# Mutating a minibinder against cytochrome C

The target is cytochrome C from Sulfuricurvum.

Target sequence: MGKRFLISAIAVLTLSTAASAAGQYDLKDNMLKLNTYMKTMQAGFIEGDKQKALHAAEALGVESEKLLGNEEMMRNKLPKDKAHKARIASTSAHLIADNVEIIKTSMDNVRRDTAQNAYLDIQRACMRCHNLVRDW

Starting binder: SIEEELLDTLLELLSRRSSVHNQKIELLEELQNADPDDKELIKELKAEIKEDEKIIKTLKKQIKIVKEQIKIVEAINN

Folding the sequences together gives this model.
């Protein structure tokens, strides 16, 4: 009687764990996308290609907000010993998004130095967050 | 007008830089609570916050000048 009940409870738990792993927005995939956009944006600045820089910057801001900007989602994606740093990630994503808007405004109004300084802020935010959460 | 378009640009830049500055202050508090032993990272973030203060001050000066220019043009036309 009790042993058959315990076996049924174990089967339900295994189904729950399989479901929780399936199809979620992967932190690694998000970071690979952000790295691609950072590289493309830098190439745009170096080449003097305004549209390349702007399109990459906009994509970076949007992609940063999708996962990093969601504190609760980041708390669930970070390792348990780093989960308390989820707000550092979401604050960094909002800071990145604001710097993206500075780039867009600055490039539209021929303020290239202002745009370049905002890019450096984004780069520093990326490295700072990695230094804090990266044991991997 | 050219002056009004410049004012709109400067106001947007001030709004965004102020938001960045505030978020760096929040980030500094989070960093000091979560990982106070990373002294170099804290020092670098404090330097970024001070640079933002200088940028904000410059933007406010530029906005004041452009607002005065708009006022002069309006006085001539009215």
């Amino acid at each position: 009687m009790g042993k058959r009940f315990l076996i049924s409870a174990i089967a339900v738990l295994t189904l729950s764990t399989a479901a929780s792993a399936a199809g979620q927005y992967d932190l690694k995939d998000n970071m690979l996308k952000l790295n691609t956009y950072m590289k493309t944006m830098q190439a745009g600045f170096i080449e003097g290609d305004k549209q390349k820089a702007l399109h990459a910057a906009e994509a970076l801001g949007v992609e940063s907000e999708k996962l990093l900007g969601n504190e609760e989602m980041m708390r669930n994606k970070l390792p348990k010993d780093k989960a308390h740093k989820a707000r550092i990630a979401s604050t960094s994503a909002h800071l990145i998004a604001d710097n993206v808007e500075i780039i867009k405004t600055s490039m539209d109004n021929v303020r290239r130095d202002t745009a370049q300084n905002a890019y450096l802020d984004i780069q520093r935010a990326c490295m700072r967050c990695h230094n804090l959460v990266r044991d991997w | 007008s050219i002056e009004e378009e410049l004012l709109d640009t400067l106001l947007e830049l001030l709004s965004r830089r102020s938001s960045v500055h505030n978020q760096k202050i929040e980030l500094l508090e989070e960093l000091q609570n979560a990982d106070p032993d990373d002294k170099e990272l804290i020092k670098e973030l404090k330097a970024e916050i001070k640079e933002d203060e200088k940028i904000i001050k410059t933007l406010k000066k530029q906005i004041k000048i452009v607002k005065e220019q708009i006022k002069i043009v309006e006085a001539i036309n009215n």

All structures here are computed, and each mutation's effect is inferred from those predictions rather than measured.

## Arg17Lys

Arg17, on the binder's first helix, forms a salt bridge with the target's Asp121. With lysine there, predicted binding is essentially unchanged. Lys17 makes the same bridge, so either positive side chain seems to serve. The starting sequence remains the working design.

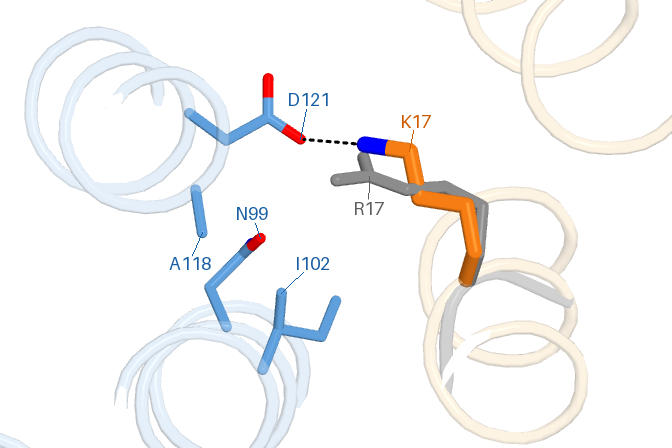
Arg17Lys, with the old side chain in gray, the new one in orange, and target residues including Ile102 and Asp121 in blue. Here and below, any dashes link polar atoms that lie close in one sampled model; some don't hold up in repeat predictions, and the text doesn't count them.

## Leu27Ala

Further along the first helix, binder Leu27 rests against the target's Ile88 and Arg128. Alanine is predicted to destabilize the complex severely. No reliable binding arrangement emerges, perhaps because a methyl group leaves too much space unfilled. The mutation is dropped.

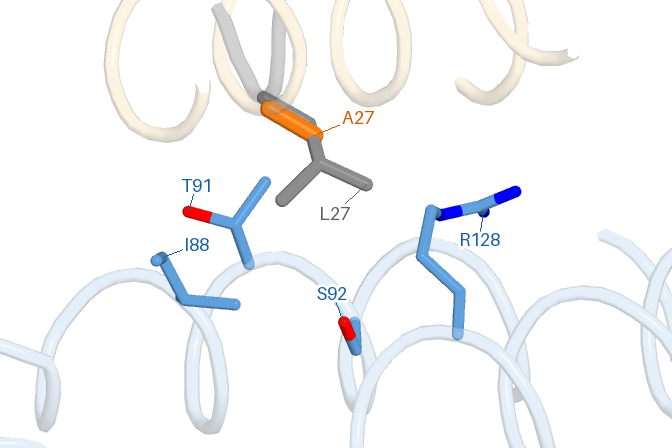
Leu27Ala, overlaid on the working design's pose, near target Ile88, Thr91 and Arg128.

## Glu48Trp

On the binder's second helix, Glu48 touches target Arg124 and pairs with Arg128, while lying near the similarly negative Asp121. The modelled interaction gets weaker with tryptophan, so glutamate stays. Trp48 contacts target Leu95, Asp121, Arg124, Ala125 and Arg128 and hydrogen-bonds to Asp121, while binder Glu44 and Glu51 gain bridges to the arginines. Apparently these additions cannot replace the charge at position 48.

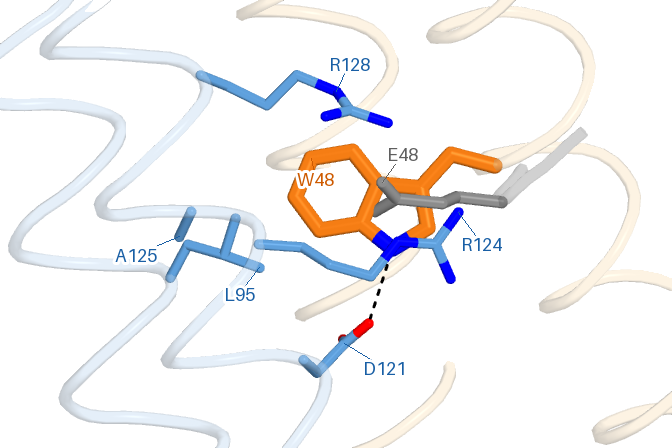
Glu48Trp among target Leu95, Asp121, Arg124, Ala125 and Arg128.

## Leu27Ile

Binder Leu27, which contacts target Ile88 and Arg128, becomes its isomer isoleucine. Predicted binding is stronger, and this variant becomes the working design. Ile27 sits against target Thr91 instead, and binder Glu26 now touches and hydrogen-bonds to that threonine. Binder Arg17 trades its bridge with target Asp121 for contact with Ile102. Branching closer to the backbone may fit this surface better while preserving hydrophobic bulk.

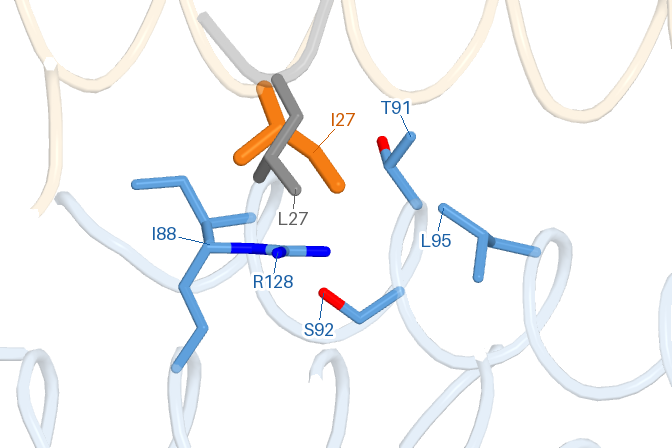
Leu27Ile beside target Ile88, Thr91, Leu95 and Arg128.

## Leu6Phe

Leu6, early in the binder's first helix, only grazes target Arg111. Phenylalanine makes no appreciable difference to predicted binding and is not kept. The ring finds no consistent partner, suggesting that this position lies outside the main interface.

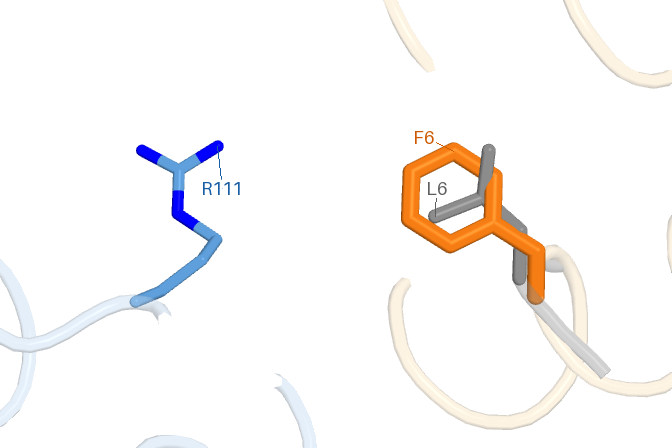
Leu6Phe with target Arg111.

## Arg16Lys

Binder Arg16 forms a salt bridge with target Asp98 and lies along Glu101 and Ile102. The modelled interaction holds steady with lysine. Lys16 preserves these contacts, probably because it also offers a positive charge on a long chain, while binder Glu12 ends up near the like-charged target Glu101. Arginine stays.

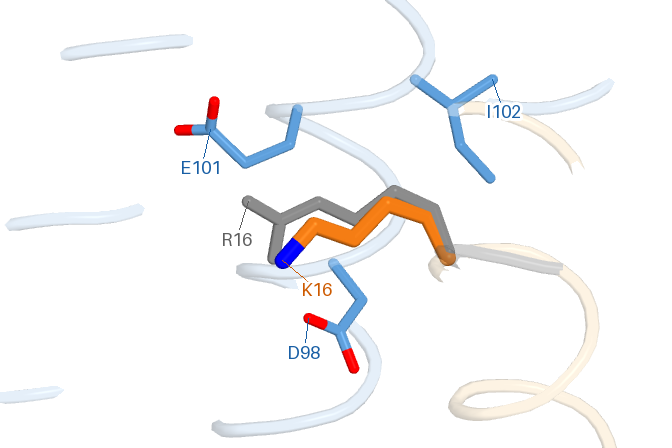
Arg16Lys next to target Asp98, Glu101 and Ile102.

## Glu26Phe

The binder's Glu26 pairs with target Arg87 and both touches and hydrogen-bonds to Thr91. Phenylalanine is predicted neither to stabilize nor to destabilize the complex. Its ring lies against both residues, though binder Glu30 loses its packing against Arg87. The new surface contact may offset the lost polar bonds. The working design keeps glutamate.

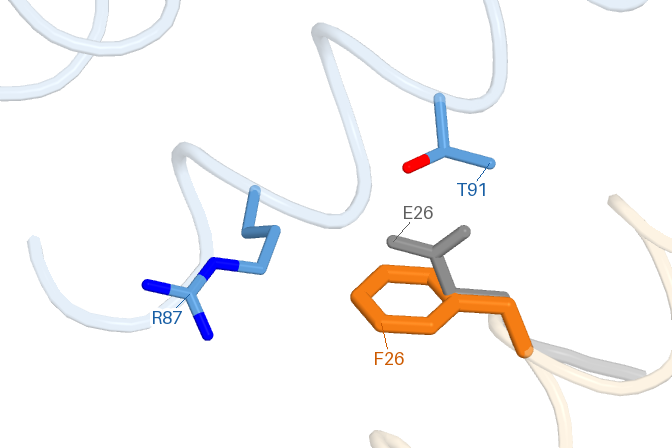
Glu26Phe with target Arg87 and Thr91.

## Glu48Val

In the working design, binder Glu48 bridges to both Arg124 and Arg128 of the target, still close to Asp121. With valine, predicted binding is much weaker, and the variant is set aside. The binder cannot be placed with confidence. Losing the attraction to the arginines likely outweighs any relief from repulsion by Asp121.

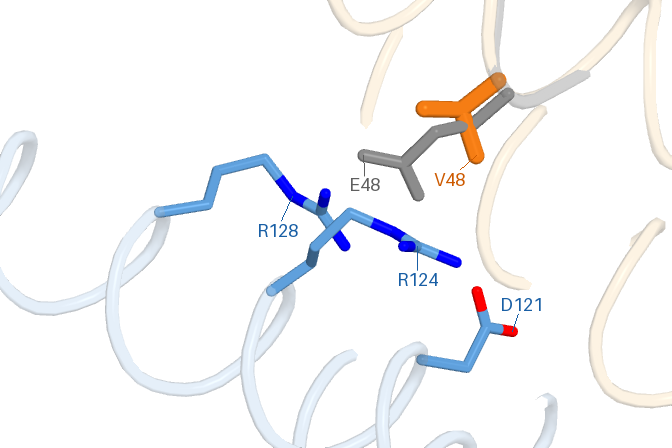
Glu48Val, superimposed on the working design's pose, with target Asp121, Arg124 and Arg128.

## Glu48Leu

Leucine, which reaches further than valine, now replaces binder Glu48 opposite target Arg124 and Arg128. The modelled interaction again gets far weaker, with no dependable docking position. Tryptophan, valine and leucine differ in shape but all lack charge, which points to a need for the carboxylate. Glu48 is retained.

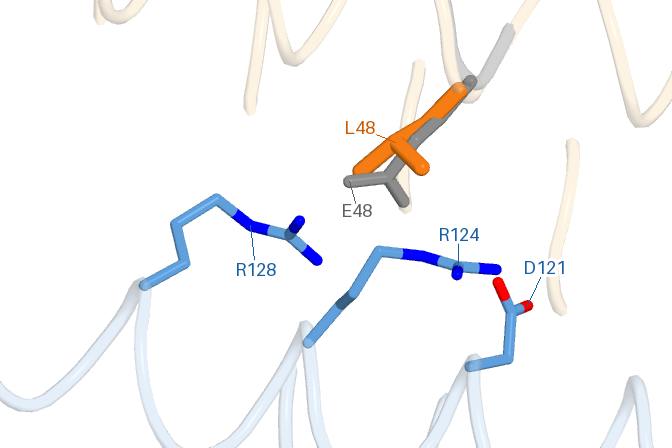
Glu48Leu, placed on the working design's pose, with target Asp121, Arg124 and Arg128.

## Leu31Arg

Late in the binder's first helix, Leu31 makes a hydrophobic contact with target Leu132. Arginine is predicted to destabilize the complex greatly and is discarded. The binder adopts a different pose in which Arg31 has no stable target contact. A charged group probably suits this nonpolar spot poorly.

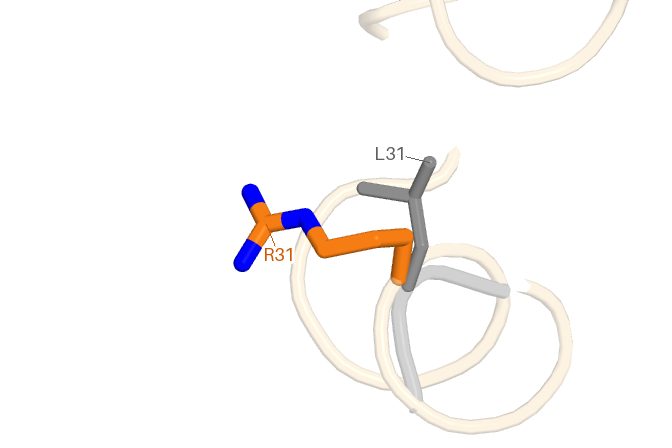
Leu31Arg, with the earlier binder overlaid on the variant's pose and no target residue close enough to draw.

## Arg17Pro

Binder Arg17, currently resting on target Ile102, becomes proline. Predicted binding is far weaker, so arginine remains. Pro17 still touches Ile102, but binder Leu13 loses contact with target Thr105. Since lysine is tolerated here, the likely cause is the backbone: proline lacks the amide hydrogen needed in the middle of a helix.

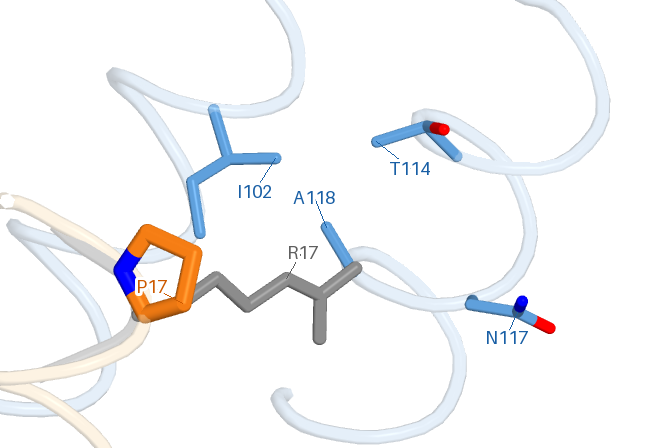
Arg17Pro near target Ile102, Thr114, Asn117 and Ala118.

## Leu13Ile

The binder's Leu13 nestles against target Ile102 and Thr105. Switching to isoleucine leaves the modelled interaction about as strong as before. Ile13 keeps Thr105 and exchanges Ile102 for target Thr114, while binder Arg16 adds packing against target Asp98. The trade appears even, and the mutation is not carried forward.

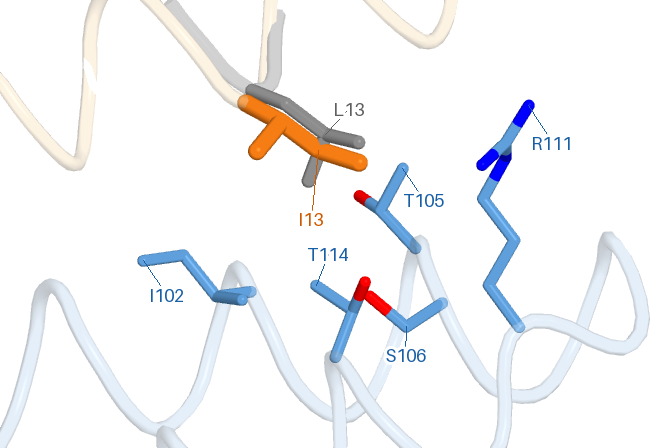
Leu13Ile with target Ile102, Thr105 and Thr114.

## Val20Tyr

Val20, midway along the binder's first helix, touches target Leu95. With tyrosine, the modelled interaction gets much weaker. There is no trustworthy pose to inspect, but the large ring plausibly overcrowds a spot where the helices approach closely. Valine stays.

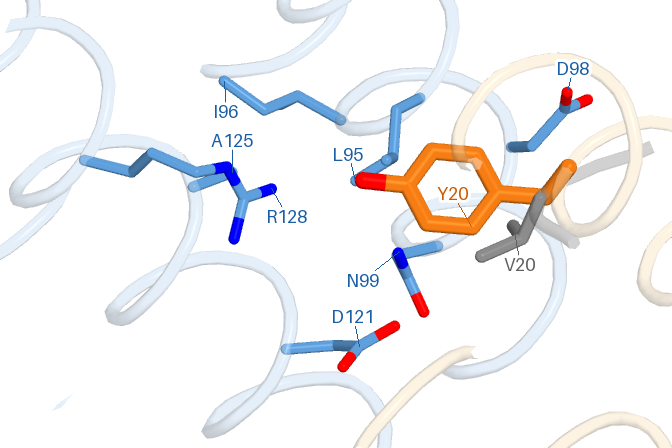
Val20Tyr, overlaid on the working design's pose, near target Leu95, Asp98, Asn99 and Asp121.

## Glu30Asp

Binder Glu30 lies against target Arg87 and Ile88 and forms a salt bridge with the arginine. Shortening it to aspartate is predicted to stabilize the complex, and the mutation joins the working design. Asp30 retains the bridge and the Ile88 contact. Binder Ala34 now reaches target Lys85, while binder Glu26 lets go of target Thr91. The shorter acid may let this end of the helix settle closer.

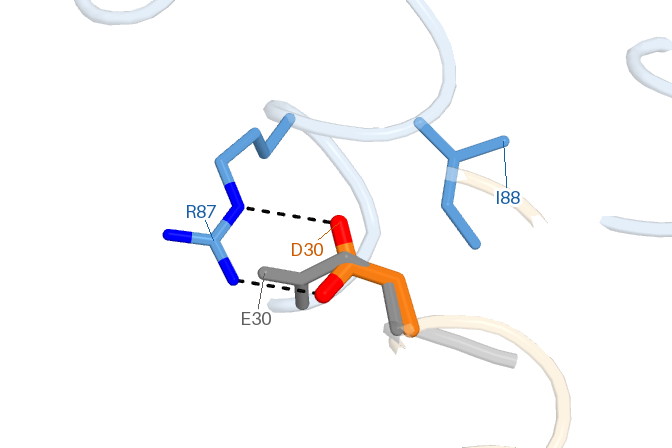
Glu30Asp beside target Arg87 and Ile88.

## Gln23Phe

Binder Gln23 touches target Thr91, His94 and Leu95, and hydrogen-bonds to Asp98 and the Leu95 backbone. Predicted binding is much weaker with phenylalanine, which is rejected. The binder's placement becomes uncertain, probably because the bulky ring cannot supply the amide's hydrogen bonds.

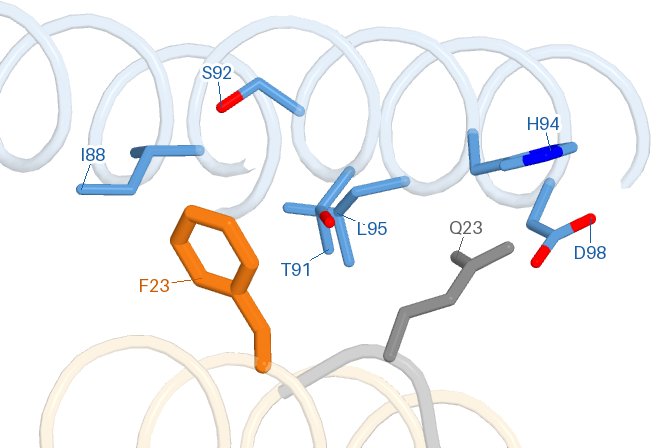
Gln23Phe, superimposed on the working design's pose, among target Thr91, His94, Leu95 and Asp98.

## Thr9Ala

The binder's Thr9 contacts target Asn109 and hydrogen-bonds to it. Alanine leaves predicted binding roughly level. Ala9 merely brushes target Thr105 and Asn109, so this peripheral hydrogen bond seems to contribute little. Threonine is kept.

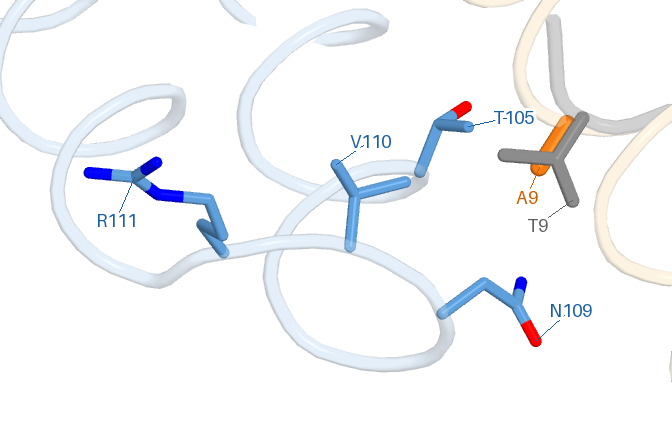
Thr9Ala near target Thr105 and Asn109.

## Glu12Tyr

Glu12, on the binder's first helix, makes only glancing contact with target Thr105. The modelled interaction gets stronger with tyrosine, and the working design adopts it. Tyr12 lies against target Glu101 and Thr105 and hydrogen-bonds to Glu101. Binder Val20 gains contact with target Asp98, while binder Arg17 leaves target Ile102. The benefit likely comes from replacing a negative charge near Glu101 with a neutral ring that can both pack and donate a hydrogen bond.

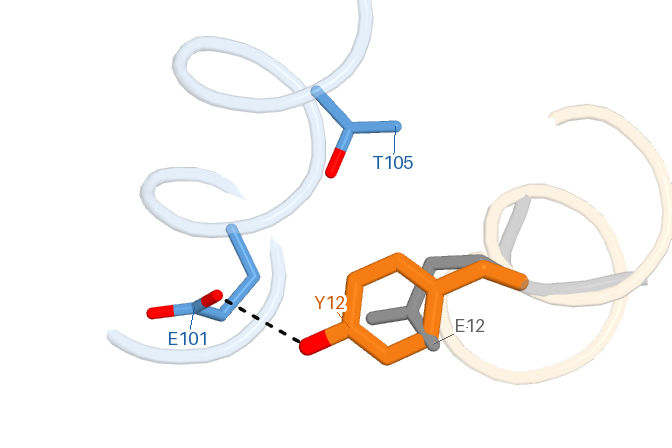
Glu12Tyr with target Glu101 and Thr105.

## The final design

The best design combines Leu27Ile, Glu30Asp and Glu12Tyr. Its predicted binding is far stronger than that of the starting binder, and its interface is modelled with confidence.

Final binder: SIEEELLDTLLYLLSRRSSVHNQKIEILEDLQNADPDDKELIKELKAEIKEDEKIIKTLKKQIKIVKEQIKIVEAINN

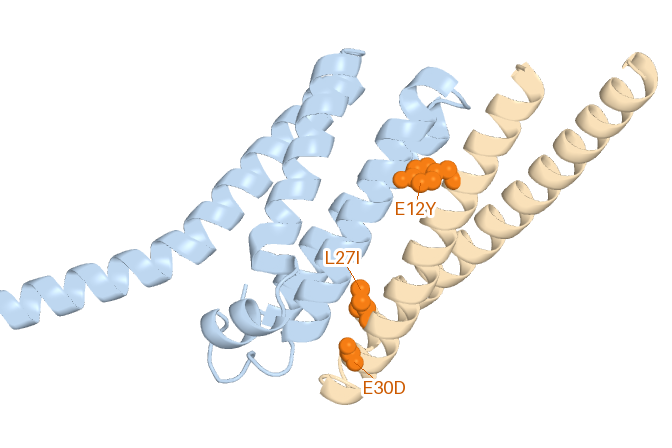
The final complex, with the target in pale blue, the binder in pale orange, and the mutated side chains as orange spheres.

## What this target wants from a binder

The predictions favor an unbroken helix running along the target from Lys85 to Asn109. Binder positions 20, 23, 27 and 31 appear to carry this interface. They favor a compact valine at 20 against target Leu95, a hydrogen-bonding glutamine at 23 for target Asp98 and the Leu95 backbone, isoleucine at 27 against target Thr91, and a nonpolar leucine at 31 against target Leu132.

Complementary polar groups surround that core. Binder Glu48 on the second helix faces target Arg124 and Arg128, the short Asp30 pairs with target Arg87, and Tyr12 bonds to target Glu101. Binder positions 16 and 17 each accept arginine or lysine opposite target Asp98 and Asp121, and the mutations tried at 6, 9, 13 and 26 matter little.

The predictions argue against proline at binder position 17, aromatic rings at 20 or 23, shrinking 27 to alanine, arginine at 31, and hydrophobic replacements for Glu48, even one that touches more of the target.